# Redesigning a minibinder for a putative pterin-4-alpha-carbinolamine dehydratase

Our target was a putative pterin-4-alpha-carbinolamine dehydratase from the Patescibacteria group.

Target sequence: MKIHLTDKKCVACEGGIPPLTPDEIAVFQPQVSEWIVSKDGLSISRELTFKDFKEAVSFLNEVANVAEEEGHHPDINLHAFRKVSITLSTHAISGLSENDFIVAAKIDQLV

Starting binder: HLSKAEQQARFEIYKNRLIKMYSQLAELTAMGPEMYEPVQKIFGEFMALVEYTMKHIAHTEYNKEVVESIKRHAELKHYIFMKKWEKANQ

Computed backbone of the complex, before any changes:
């Protein structure tokens, strides 16, 4: 089963749909294969290394645009001047939602 | 002839019905592949309600996206269930 994540929009289904199960995560994860599912299954993350500080910051501004358009925002860490760590989760359900995978796929298009 | 507020209130009713049916589907699929017949019944009824909601109730682009999202979650549950059922019936 393949879901075209970059064609979807994030929607707020708060309290109505529980977090994705491990079996459901396994369907999404191959489409965002550079992202690591946390051990507890509650978040996904990707680490990126850029040429320099300016390129890392430029990328983060593009990520900000995606996050604002979708209304779904990652946690971002810029460290070692050119390394970026991005973490996605859905706080309202204390776990992973389809929105996390939608935003991850859209961030991948920026790379 | 409904106002935008009345349309949205009506949409919320159908959205909540879809979410309730999704929860029933999730419960049945979690019980195991022996639940094939009730899973197929609830999934068929769910998909019919999706079609009706998309055609007659979800009037805004955002509301259509909400219904599509609920539909995809149910399709994913059903897909995973069918794979387990196929394996159990080899």
């Amino acid at each position: 089963m393949k879901i075209h994540l970059t064609d979807k929009k994030c929607v707020a289904c708060e309290g109505g749909i529980p977090p994705l199960t491990p079996d459901e995560i396994a369907v999404f994860q191959p489409q965002v294969s550079e992202w690591i599912v946390s051990k507890d299954g509650l978040s996904i993350s990707r680490e990126l290394t850029f040429k320099d500080f300016k390129e890392a910051v430029s990328f983060l501004n593009e990520v900000a645009n995606v996050a604002e358009e979708e209304g779904h925002h990652p946690d971002i860490n810029l460290h070692a001047f050119r390394k970026v760590s991005i973490t996605l989760s859905t706080h309202a359900i204390s776990g992973l939602s389809e929105n996390d995978f939608i935003v991850a796929a859209k961030i991948d298009q920026l790379v | 002839h409904l106002s935008k507020a009345e349309q949205q209130a009506r949409f919320e009713i159908y959205k909540n019905r879809l979410i309730k049916m999704y929860s029933q589907l999730a419960e049945l699929t979690a019980m195991g592949p022996e639940m094939y017949e009730p899973v197929q019944k609830i999934f068929g009824e769910f998909m019919a309600l999706v079609e009706y909601t998309m055609k007659h109730i979800a009037h805004t682009e955002y509301n259509k996206e909400v219904v599509e999202s609920i539909k995809r979650h149910a399709e994913l549950k059903h897909y995973i269930f069918m794979k387990k059922w196929e394996k159990a019936n080899q």

Nothing here was measured: every structure and every effect on binding is a prediction.

## 1. Y79V

We began in the binder's third helix, where Y79 lay against the target's M1 and hydrogen-bonded to its backbone. Putting valine in this part of the binding region was predicted to disfavor binding. Valine still touched M1, but the hydrogen bond was gone, and losing that bond or the broad ring probably explained the drop.

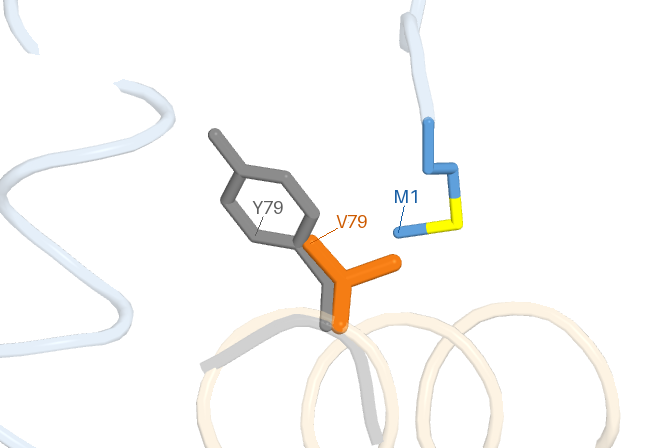
Y79V beside target M1, with the old side chain in gray, the new one in orange and target residues in blue. Throughout, dashed lines are the polar contacts of just the one model drawn; only those that persist from model to model count as bonds in the text.

## 2. L76D

Next came aspartate in place of binder L76, which nestled against the target's M1, E24, V27 and F28. For this mutant, predicted affinity fell steeply relative to the working design, still our starting sequence. No reliable bound arrangement emerged. Presumably a short, charged side chain could not stand in for leucine on a largely greasy patch, especially beside the acidic target E24.

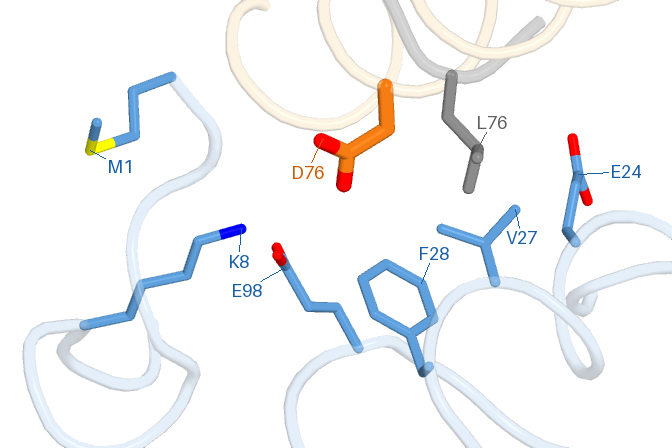
L76D with target M1, K8, E24, V27, F28 and E98.

## 3. Y79L

Back at binder Y79, with its packing and backbone hydrogen bond to target M1, the replacement was leucine. The affinity prediction came back down. Like valine, leucine kept contact with M1 but could not hydrogen-bond through its side chain. A longer aliphatic group, it seemed, was still no substitute for tyrosine's ring and hydroxyl.

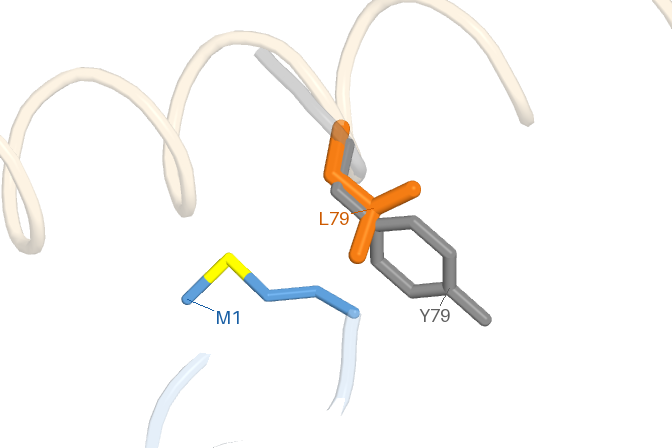
L79 and the original tyrosine in the Y79L mutant, beside target M1.

## 4. H73Q

Binder H73, also in the third helix, rested on the target's I17 and E98, and here it became glutamine. Note that this was expected to leave the complex about as stable as before. Glutamine touched only I17, and binder K77 stopped packing on target E24. Those lost contacts apparently counted for little, so histidine was not carried out of the design.

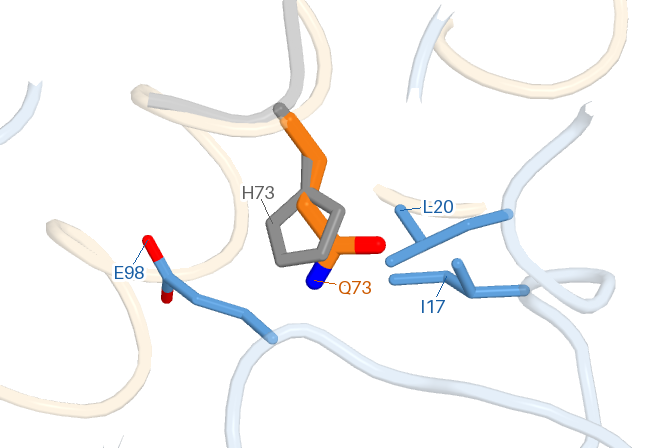
H73Q with target I17, L20 and E98.

## 5. K77I

One helical turn along, binder K77 packed against target E24 and formed a salt bridge with it. Isoleucine at this spot was predicted to disfavor binding strongly. It still lay against E24, but had no charge to offer. That suggested the value of lysine lay mainly in pairing with the carboxylate.

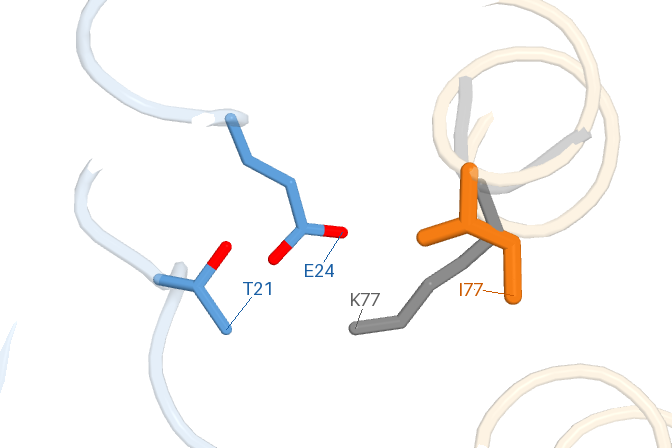
K77I with target T21 and E24.

## 6. H73R

We returned to binder H73, between target I17 and E98, this time with arginine. For this mutant, predicted affinity rose, and it became the working design.

Look at how far arginine reached. It packed on the target's I17 and L20, hydrogen-bonded to the backbone of P18 and made a salt bridge with E24. Elsewhere, binder I19 gained contact with target I17 and binder R72 with target E98, while binder K77 lost its packing on E24. The likely advantage was a long stem that could lie along the hydrophobic loop, tipped by a group able to serve both a backbone carbonyl and a carboxylate.

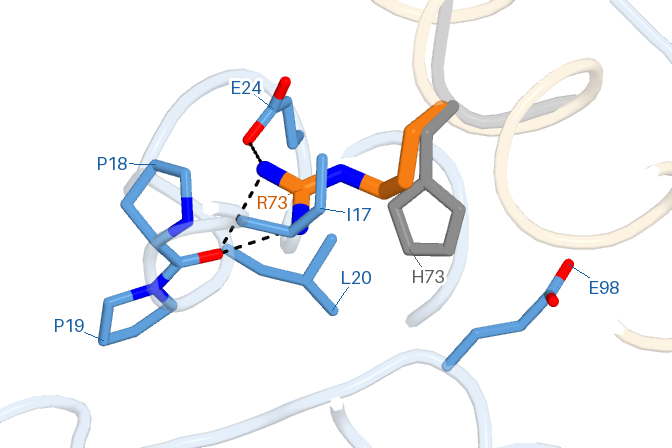
H73R with target I17, P18, P19, L20, E24 and E98.

## 7. R73E

What about reversing that charge? Glutamate replaced binder R73, which engaged the target's I17, P18, L20 and E24. The computed verdict on affinity was a drop. Glutamate kept only the packing on I17 and put a negative charge near E24, probably turning attraction into repulsion. Binder Y62 and E65 also shifted their contacts along the target loop running from K9 to E14.

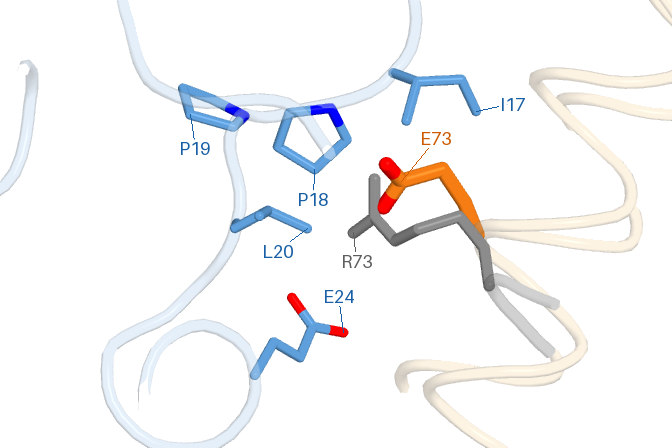
R73E with target I17, P18, P19, L20 and E24.

## 8. R73K

Lysine then took the place of binder R73, keeping the positive charge that had paired with target E24 while arginine held the I17 to L20 loop. This replacement was expected to weaken the complex. Lysine touched I17 but made neither the salt bridge nor the backbone hydrogen bond. Fresh packing by binder I19 on target E14, and binder K77 on target E24, did not make up for it. Arginine's reach and forked tip seemed to matter beyond charge alone.

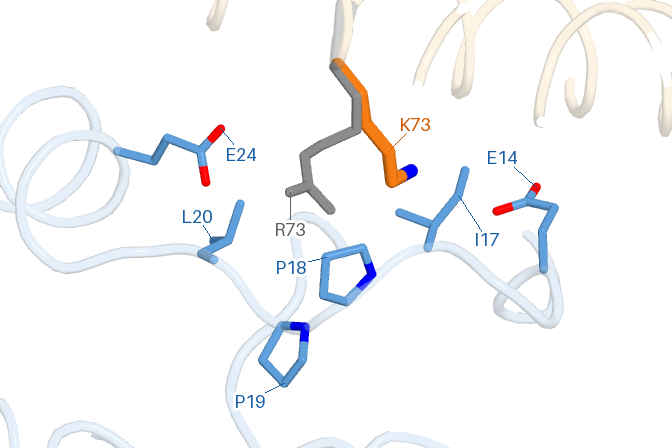
R73K with target E14, I17, P18, P19, L20 and E24.

## 9. S69N

In the working design, binder S69 only grazed the target's V11 and E98. Asparagine in this stretch of the third helix was predicted to favor binding, and we carried it forward alongside R73.

The larger side chain packed on target V11 and C13, plausibly filling space that serine had left open. The neighbors moved too. Binder Y62 gave up target V11 and its hydrogen bond to the A12 backbone, instead packing on A12 and E14 and hydrogen-bonding to E14. Binder E65 left target K9. Some of the gain may have come from this resettling.

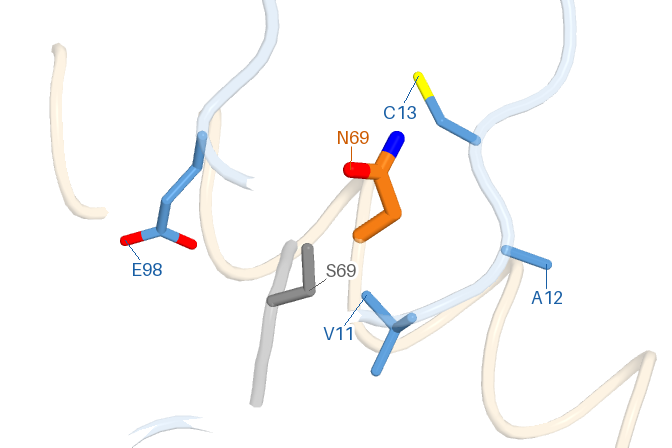
S69N with target V11, A12, C13 and E98.

## 10. R72M

Binder R72 formed a salt bridge with target E98, hydrogen-bonded to the backbone of K9 and packed on V11, although it sat near the like-charged K8. For the methionine mutant, predicted affinity fell relative to the working design. Methionine found new packing on the target's I3, F28 and E98, and binder Y62 and E65 slipped back to their earlier contacts. The added hydrophobic contact apparently could not repay the lost polar bonds.

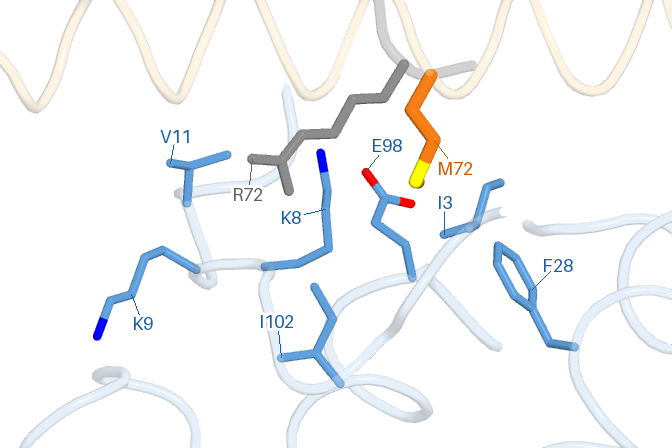
R72M with target I3, K8, K9, V11, F28, E98 and I102.

## 11. R72Y

Tyrosine was next at binder R72, the residue linking target K9, V11 and E98. The affinity prediction pointed down. The ring packed on V11, and binder E75 picked up target M1, but the salt bridge and backbone hydrogen bond disappeared. Those bonds were probably worth more than any relief from the repulsion with target K8.

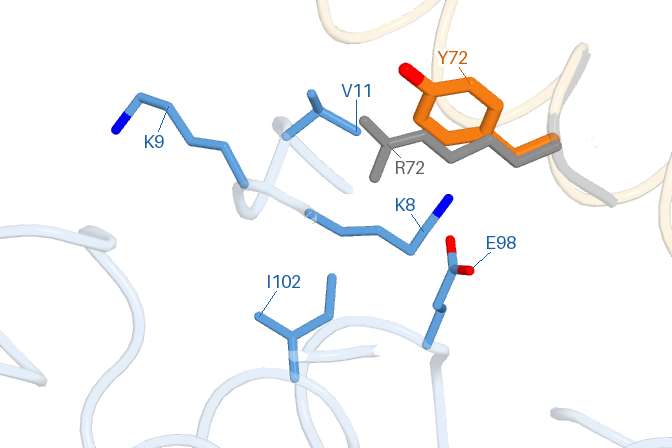
R72Y with target K8, K9, V11, E98 and I102.

## 12. V66I

Binder V66 leaned on target E14, and isoleucine lengthened it by one carbon. The strength of the complex was expected to stay about the same. Isoleucine touched target A12 as well as E14, but this modest addition seemed to bring little, and we kept valine.

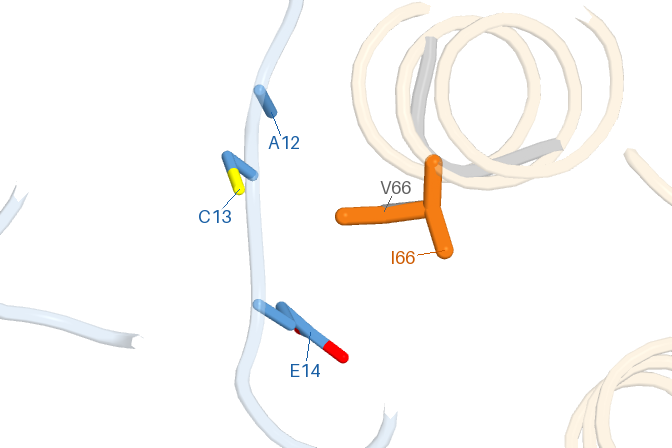
V66I with target A12, C13 and E14.

## 13. R72V

Here valine replaced binder R72, with its bonds to target E98 and the K9 backbone and its packing on V11. This change within the binding region was predicted to disfavor binding. Valine scarcely reached E98, while binder I19 gained contact with target G16. Flexible, aromatic and small replacements had now all fallen short, most simply because none reproduced arginine's polar bonds.

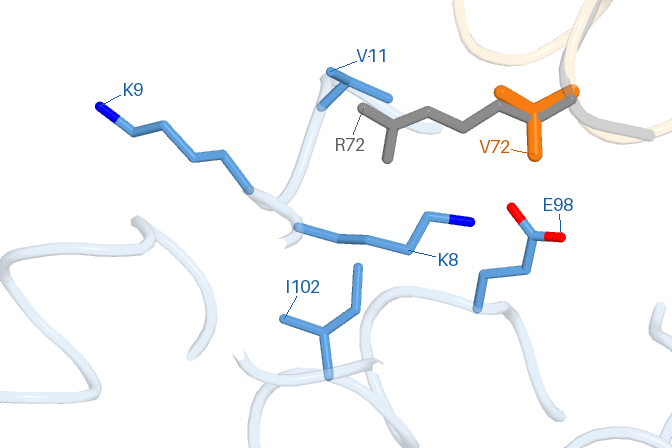
R72V with target K8, K9, V11, E98 and I102.

## 14. K77I

K77I came up again, now with R73 and N69 in the binder, where K77 packed on and charge-paired with target E24. Predicted affinity fell, though less sharply than the first time. Once more, isoleucine kept the packing and lost the salt bridge. Perhaps binder R73 cushioned the loss through its own bridge to E24, but this comparison did not isolate that.

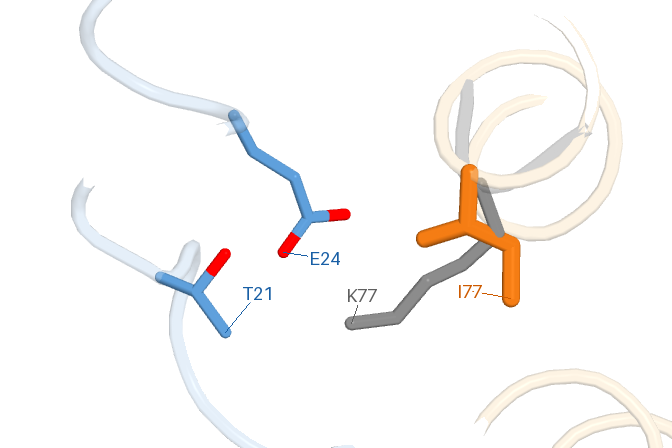
K77I with target T21 and E24.

## 15. K15M

Over in the binder's first helix, K15 made a salt bridge with target E14, and the replacement was methionine. The computed affinity came back essentially flat, so lysine stayed. Methionine made no lasting contact with the target. Salt bridges were evidently not all equal; this one may have been exposed enough that water competed for both charges.

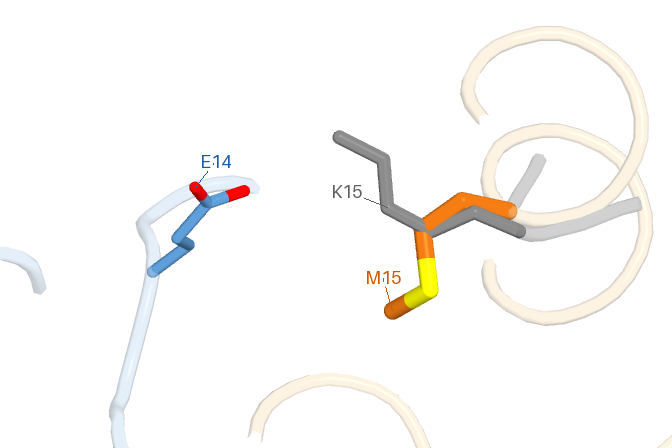
K15M beside target E14.

## 16. Y62I

Binder Y62, in the third helix, packed on target A12 and E14 and hydrogen-bonded to E14. Isoleucine there was expected to leave the complex roughly unchanged, and we did not adopt it. It held no persistent contact with the target, but binder K15 began packing on E14 and binder N69 hydrogen-bonded to the E14 backbone. The neighbors may have compensated.

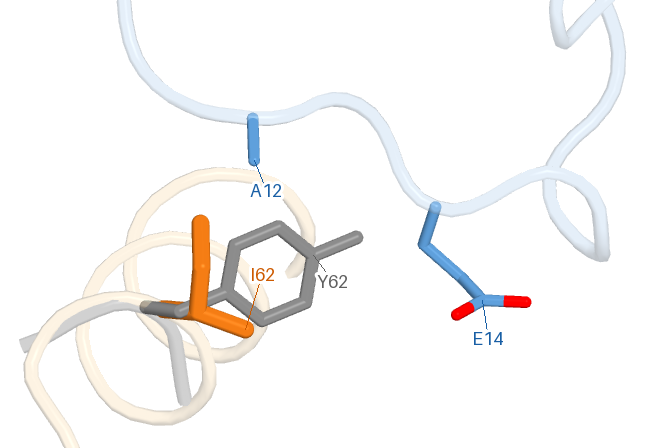
Y62I with target A12 and E14.

## 17. K15Y

We revisited binder K15 and its salt bridge to target E14, now with tyrosine. Its predicted influence on binding was about neutral, and the working design stood. Tyrosine packed on E14 and hydrogen-bonded to the backbone of target G15, while binder I19 moved from target I17 to G16. Together with methionine, this suggested a tolerant position.

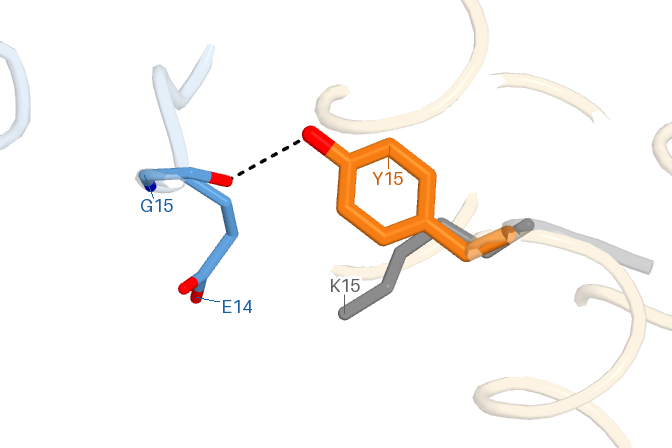
K15Y with target E14 and G15.

## 18. L76A

Alanine replaced binder L76, which in the working design sat against the target's E24, V27 and F28. For this mutant, predicted affinity plunged, and the complex could not be modelled with confidence. Alanine introduced no charge, yet it fared much as aspartate had. The shared problem was probably the loss of leucine's hydrophobic bulk.

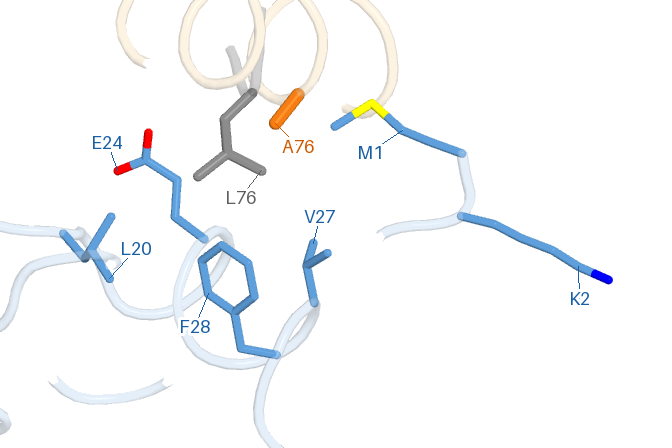
L76A with target M1, K2, L20, E24, V27 and F28.

## What the predictions favored

The best design carried H73R and S69N. It was predicted to bind far better than the starting sequence, with a confidently modelled interface.

Final binder: HLSKAEQQARFEIYKNRLIKMYSQLAELTAMGPEMYEPVQKIFGEFMALVEYTMKHIAHTEYNKEVVENIKRRAELKHYIFMKKWEKANQ

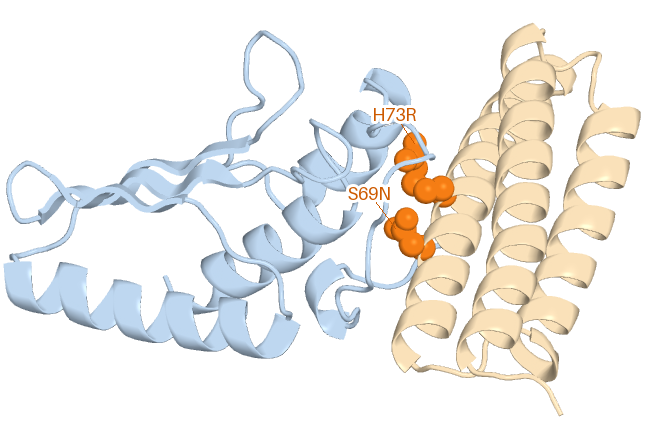
The final complex, with the target in pale blue, the binder in pale orange and side chains that differ from the start as orange spheres.

So what did this target want? The predictions put the weight on the binder's third helix. They favored leucine at 76 against target V27 and F28, flanked by positive charges: arginine at 72 for target E98 and the K9 backbone, arginine at 73 for target E24 and the I17 to L20 loop, and lysine at 77 for E24. Asparagine at binder 69 was preferred to serine beside target V11 and C13. Tyrosine at binder 79 beat the aliphatic replacements, although in the final model it packed on target M1 and V27 without its original hydrogen bond, so the ring itself may have mattered.

Binder positions 15, 62 and 66, around target E14, tolerated the replacements tried without a clear gain. Above all, the predictions argued against shrinking or charging binder L76, trading R72 or K77 for uncharged side chains, and replacing R73 with an acid or even with lysine.